Mutating a minibinder against an anti-sigma factor antagonist

The starting design is a 63-residue minibinder that lays its second and third helices across a mostly helical face of its target, an anti-sigma factor antagonist from Propionispora. All structures and outcomes here are computed rather than measured.

Target sequence: MNSESGVLLLDRQIEVQQERILVELKGCMYEDHAALLGQELSNYVSRGYNTYIIDMSSLDYIDSSGIGVLMAINKLSQRSGGSVTLQGLKGTVRELFEITHLNKVFKLQQVSC

Starting design: MSEAARMARELREYLEYLERNPEDVDPQTLEMKRILLEAFEERIDEDDDRAVMLAYRVFKAVQ

Co-folded model of the target and the binder:
Amino acid sequence: MNSESGVLLLDRQIEVQQERILVELKGCMYEDHAALLGQELSNYVSRGYNTYIIDMSSLDYIDSSGIGVLMAINKLSQRSGGSVTLQGLKGTVRELFEITHLNKVFKLQQVSC
Amino acid sequence: MSEAARMARELREYLEYLERNPEDVDPQTLEMKRILLEAFEERIDEDDDRAVMLAYRVFKAVQ
Repeated sequence: MNSESGVLLLDRQIEVQQERILVELKGCMYEDHAALLGQELSNYVSRGYNTYIIDMSSLDYIDSSGIGVLMAINKLSQRSGGSVTLQGLKGTVRELFEITHLNKVFKLQQVSC
Repeated sequence: MSEAARMARELREYLEYLERNPEDVDPQTLEMKRILLEAFEERIDEDDDRAVMLAYRVFKAVQ
């Protein structure tokens, strides 16, 4: 895969809030971005953080690699006694979750605050 | 046999392998694979080629 002619950007912000990891995803998540996010979140898991809130309300696209990373973090969190909650699914990302029944795999939450 | 039917057989046989060899997969991944296969087969029944390919790729991405 050659990406030098185009820049596909994911803007991710990770914040530690008390005992929770808050992740904001903006833009489009492709394989390279997913791998980096996976490494970052795995480091937080290894440091004892087991509860994750992932805000996807500004995420316009995610491919199967990104889904794989989210599923991997979900497994690690659950093994550590925590959970991963996804918020703000919209557009094609929401359709992806509905088509694949990922709502049965992930904890989905409507944002009220 | 259609290509979607071949894909379904591939995924089902793989899941059956994992169920016979539980030491090769953790229980959470196995459960995720079961959910994804069910979704994949529903997309085939709905005759939606794009959704079938999407579900297939997601199944393959789960580790």

At one end of the interface, binder Asp26, Gln28 and Thr29 make polar contacts with a patch formed by target Lys75, Gln78 and Arg79. Helix 2 continues past target Met71, Lys104 and His101, while helix 3 covers target Leu96, Ile99 and Thr100. Each new design is made from the best so far, called the template.

Predicted binding strength for the D26E+L36S design is far lower than for the template. Binder Asp26, in a loop, had formed salt bridges with target Lys75 and Arg79, while Leu36 on helix 2 grazed target Met71, Thr100 and Leu102. One mutation lengthens an acid and the other removes hydrophobic bulk, but the complex cannot be modelled reliably, and either could be responsible.

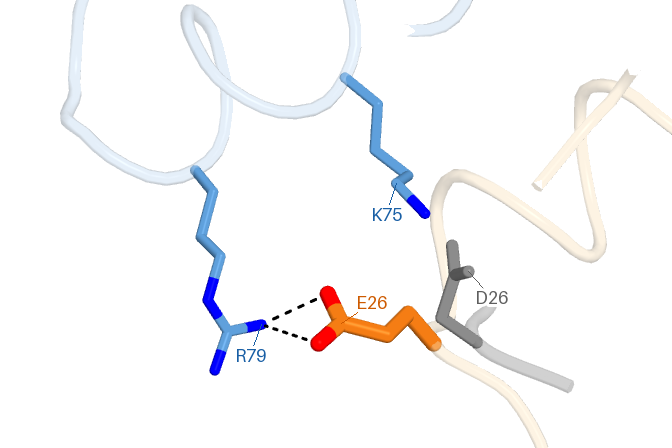
D26E beside target Lys75 and Arg79, with the old side chain gray, the new one orange and target residues blue. The close-ups each come from a single predicted structure, whose polar contacts are dashed; a bond that most other predictions lack is treated as absent in the text.

The prediction for R43K is that binding is about flat. Arg43 on binder helix 2 rests against target Ile99 and hydrogen-bonds to its backbone. Lysine keeps the packing and the charge without the bond, which suggests that the bond is dispensable. The template retains arginine.

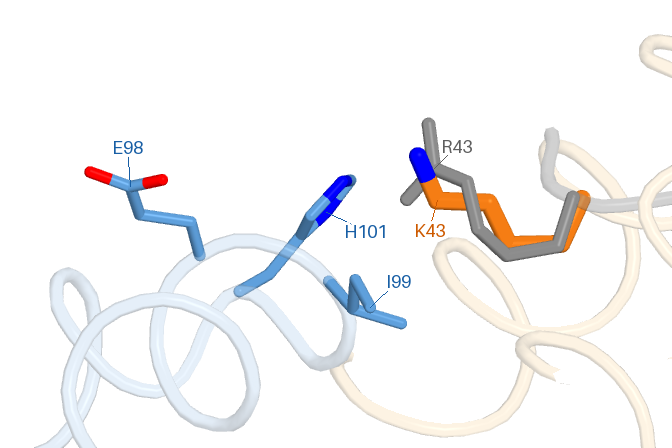
R43K with target Glu98, Ile99 and His101.

Compared with the template, A55I+A61F produces roughly equivalent modelled binding. On binder helix 3, Ile55 meets target Thr100 more fully than alanine did, and Phe61 lies against target Gly68 and Val69, whereas Ala61 met Ser64. Binder Leu54 gains target Ile67, but binder Arg43 loses its hydrogen bond. The added bulk brings no net benefit and is not kept.

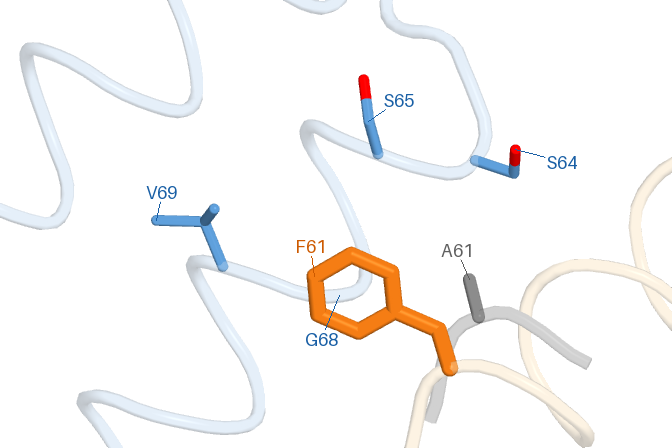
A61F with target Ser64, Ser65, Gly68 and Val69.

Binding for Q28M+R43L is predicted to be far weaker than for the template. Binder Gln28, on helix 2, had hydrogen-bonded to target Gln78 and Arg79, and binder Arg43 to the backbone of target Ile99. Neither hydrophobic replacement suits those bonds, though with no dependable bound structure the cause is uncertain.

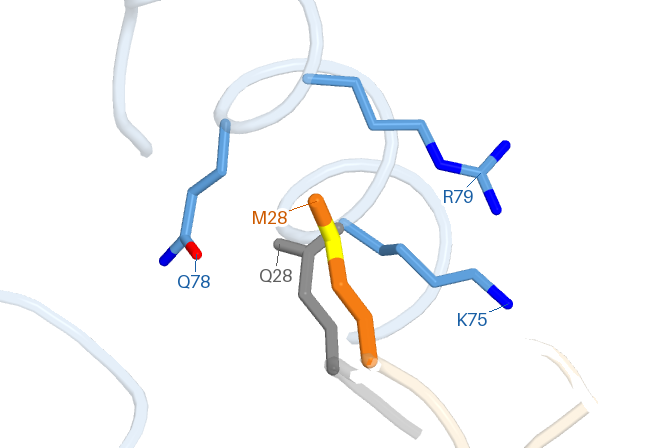
Q28M with target Lys75, Gln78 and Arg79.

For I35T, computed binding is down. Threonine on binder helix 2 still touches target His101, Lys104 and Val105, while binder Met32 loses contact with target Lys75. A smaller, more polar side chain probably covers this patch less well than isoleucine.

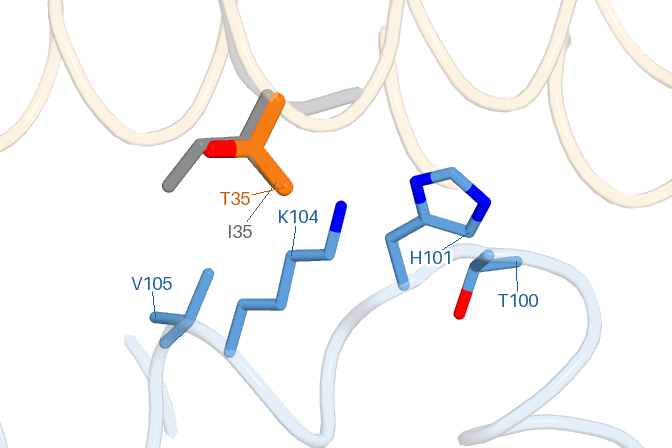
I35T with target Thr100, His101, Lys104 and Val105.

A51L in the binder produces looser predicted binding than the template. Leucine, on helix 3, meets only target Ile99, as alanine did. Binder Leu36 and Leu54 pick up target Leu102 and Ser64 respectively, but binder Glu38 loses its salt bridge to target Lys104, and binder Arg43 its hydrogen bond. Those losses may outweigh the added packing.

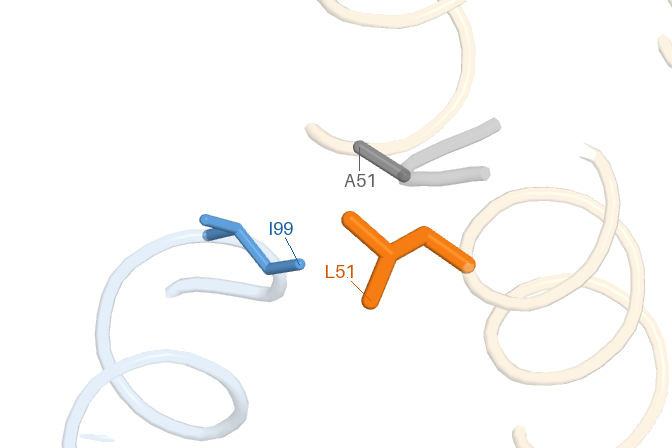
A51L with target Ile99.

Modelled binding strength for Q28V+R43F falls far below the template's. Valine cannot make binder Gln28's hydrogen bonds to target Gln78 and Arg79, and phenylalanine replaces a flexible, charged chain beside target Ile99 with a rigid ring. No trustworthy placement emerges to show which matters more.

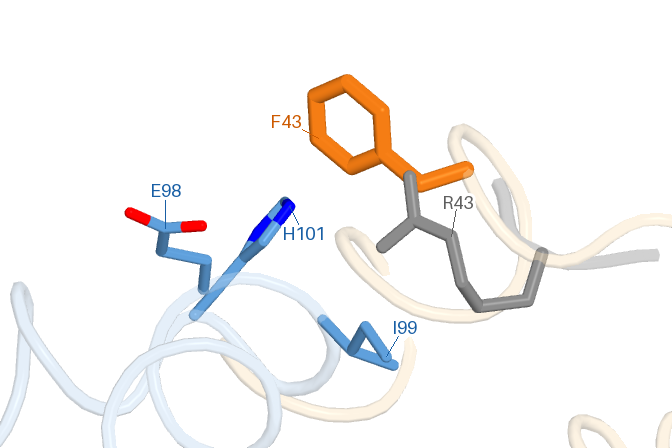
R43F laid onto the template's pose, with target Glu98, Ile99 and His101.

The prediction for A51R is that binding is up. Arginine keeps alanine's contact with target Ile99 and adds a salt bridge to target Glu95, although binder Gln63 loses a backbone hydrogen bond to target Lys75. Since leucine here fared worse, the gain likely comes from the charged tip reaching the acid. This design becomes the template.

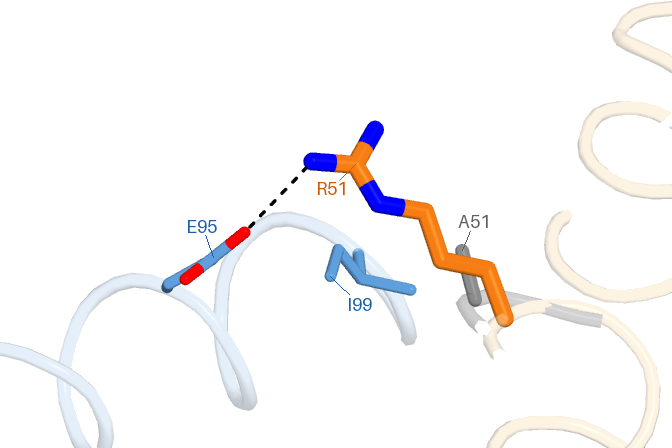
A51R with target Glu95 and Ile99.

Against the new template, A39G produces looser computed binding. Ala39 on binder helix 2 nestles against target Thr100 and His101, whereas glycine offers only a backbone hydrogen bond to His101. Binder Leu36 gains target Leu102 and binder Gln63 regains its bond, but binder Leu54 leaves target Ile99. Removing the methyl group plausibly costs both packing and helix stability.

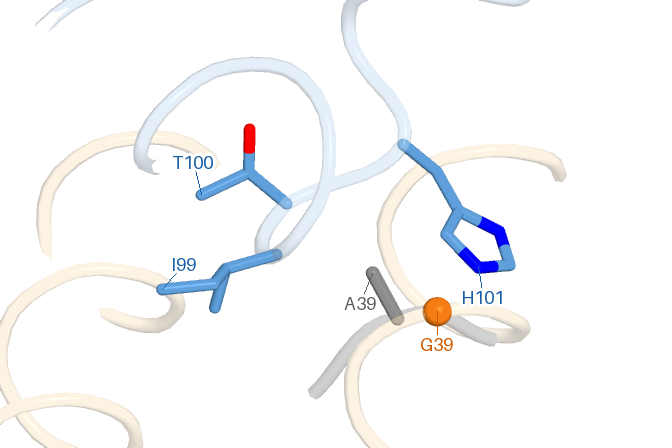
A39G with target Ile99, Thr100 and His101.

Predicted binding strength for A4P+Q28M is about level with the template. Position 4, on binder helix 1, has no lasting target contact before or after. Binder Met28 trades glutamine's hydrogen bond to target Gln78 for packing that extends from target Lys75 to Gln78 and Arg79. Neither mutation is carried forward from this design.

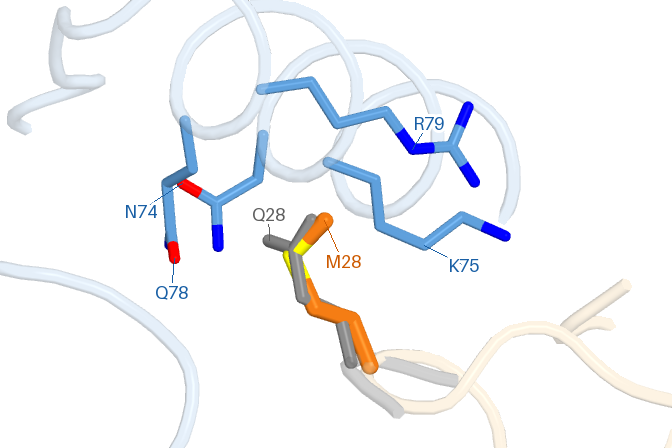
Q28M with target Asn74, Lys75, Gln78 and Arg79.

For T29R+L54I, expected binding is sharply down. Thr29 on binder helix 2 had hydrogen-bonded to target Lys75, and Leu54 on helix 3 had covered target Leu96 and Ile99. Arginine might repel the lysine, and isoleucine's branching might fit poorly, but the modelled complex is too uncertain to tell.

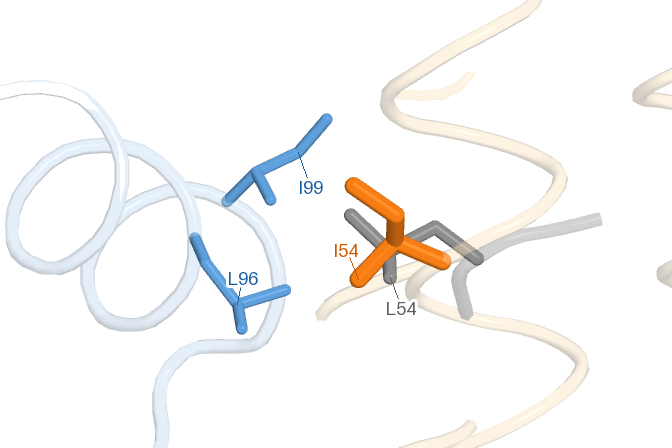
L54I with target Leu96 and Ile99.

Q28M alone produces predicted binding about equivalent to the template's. Methionine lies along target Lys75 and Gln78 without glutamine's hydrogen bond, while binder Asp26 loses its salt bridge to target Lys75 and binder Leu54 slips off target Ile99. The template is unchanged. This tolerance points to R43L, alone or in combination, as the problem in Q28M+R43L.

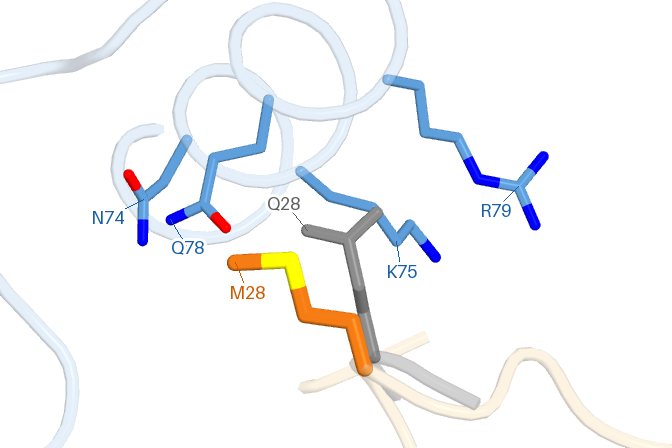
Q28M beside target Asn74, Lys75, Gln78 and Arg79.

Computed binding strength for L36Y+Q63D is far lower than for the template, and the binder finds no convincing position. Its Leu36 had leaned on target Met71, while its terminal Gln63 only brushed target Lys75. Tyrosine may be too large or polar for leucine's place, but the added acid could also contribute.

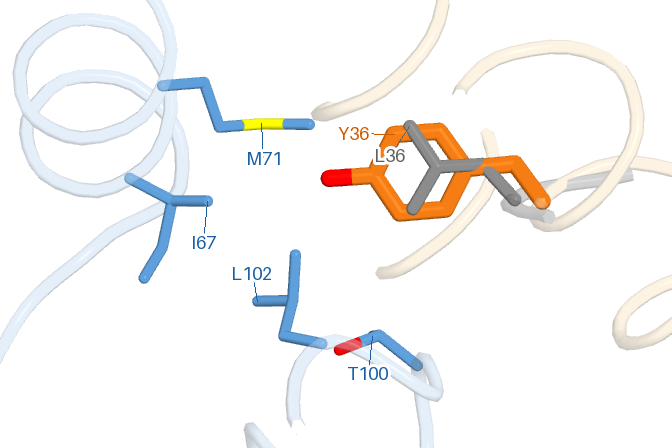
L36Y laid onto the template's pose, with target Ile67, Met71, Thr100 and Leu102.

The prediction for L36I is that binding is steeply down. The side chain shifts from target Met71 to Leu102. Further along the helix, binder Glu38 loses target His101 and its salt bridge to Lys104, and binder Glu42 loses its hydrogen bond to that histidine. Branching closer to the backbone seems enough to unsettle how helix 2 sits.

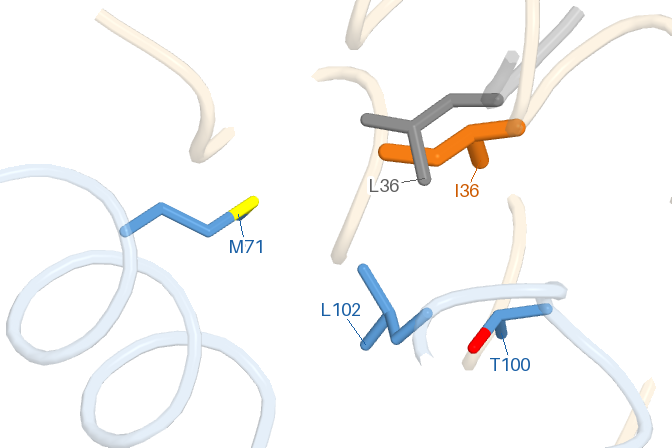
L36I with target Met71, Thr100 and Leu102.

Compared with the template, E42D+Q63R produces looser modelled binding. The shorter Asp42 on binder helix 2 still hydrogen-bonds to target His101, and binder Arg63 gives up only a faint contact with target Lys75. These contacts do not explain the decline.

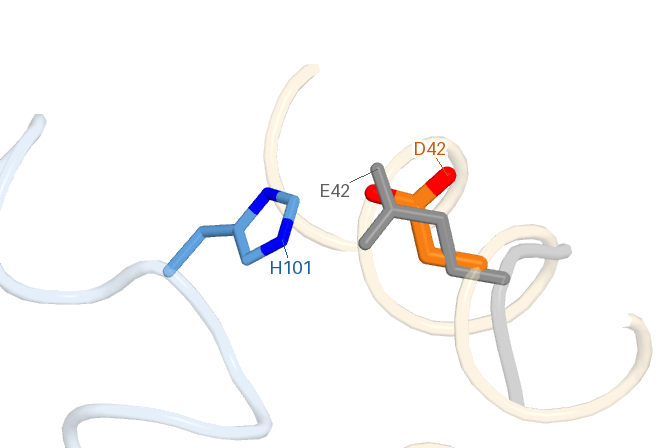
E42D with target His101.

Predicted binding strength for Q28M+M32E is higher than for the template. Glu32 on binder helix 2 keeps methionine's contacts with target Met71 and Lys75, drops Val105, and forms a salt bridge with Lys75. Binder Met28 exchanges a hydrogen bond for packing along target Lys75, Gln78 and Arg79, and binder Leu36 gains target Leu102. Meanwhile binder Asp26 loses its bridge to target Lys75, and binder Glu38 loses target His101 and Lys104. Because Q28M alone was neutral, the new charge pair is the likely source of the gain, though M32E is untested without Met28. Both mutations are kept.

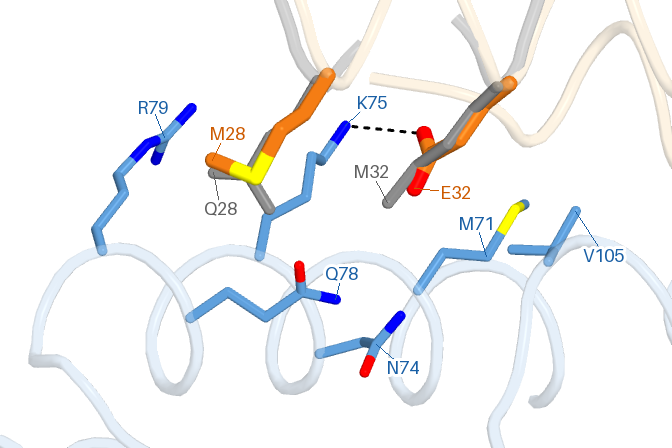
M32E and Q28M with target Met71, Asn74, Lys75, Gln78, Arg79 and Val105.

The best design overall is Q28M+M32E+A51R. Its interface is modelled with confidence, and it is predicted to bind far better than the start.

Final design: MSEAARMARELREYLEYLERNPEDVDPMTLEEKRILLEAFEERIDEDDDRRVMLAYRVFKAVQ

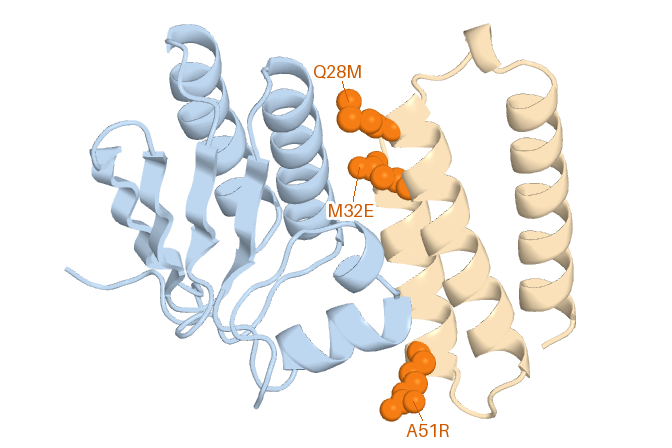
The final complex, with the target pale blue, the binder pale orange and the side chains of Q28M, M32E and A51R as orange spheres.

For this target, the predictions favor a closely fitted hydrophobic center flanked by complementary charges. In the center, binder Ile35, Leu36, Ala39, Leu54 and Val58 cover target Met71 and the surface from Leu96 to Val105. At the edges, the favored side chains are an arginine at binder position 51 for target Glu95 and a glutamate at position 32 for target Lys75. Binder Asp26, Thr29 and Glu42 supply further polar contacts, to target Arg79, Lys75 and His101 respectively. Binder position 28 accepts glutamine or methionine, and position 43 arginine or lysine.

The predictions disfavor shrinking binder Ile35 or Ala39, placing leucine at 51, or replacing Leu36, even with its isomer. Hydrophobic residues at 43 are also suspect, though they appear only in paired mutations, and extra bulk at 55 and 61 together offers no predicted gain.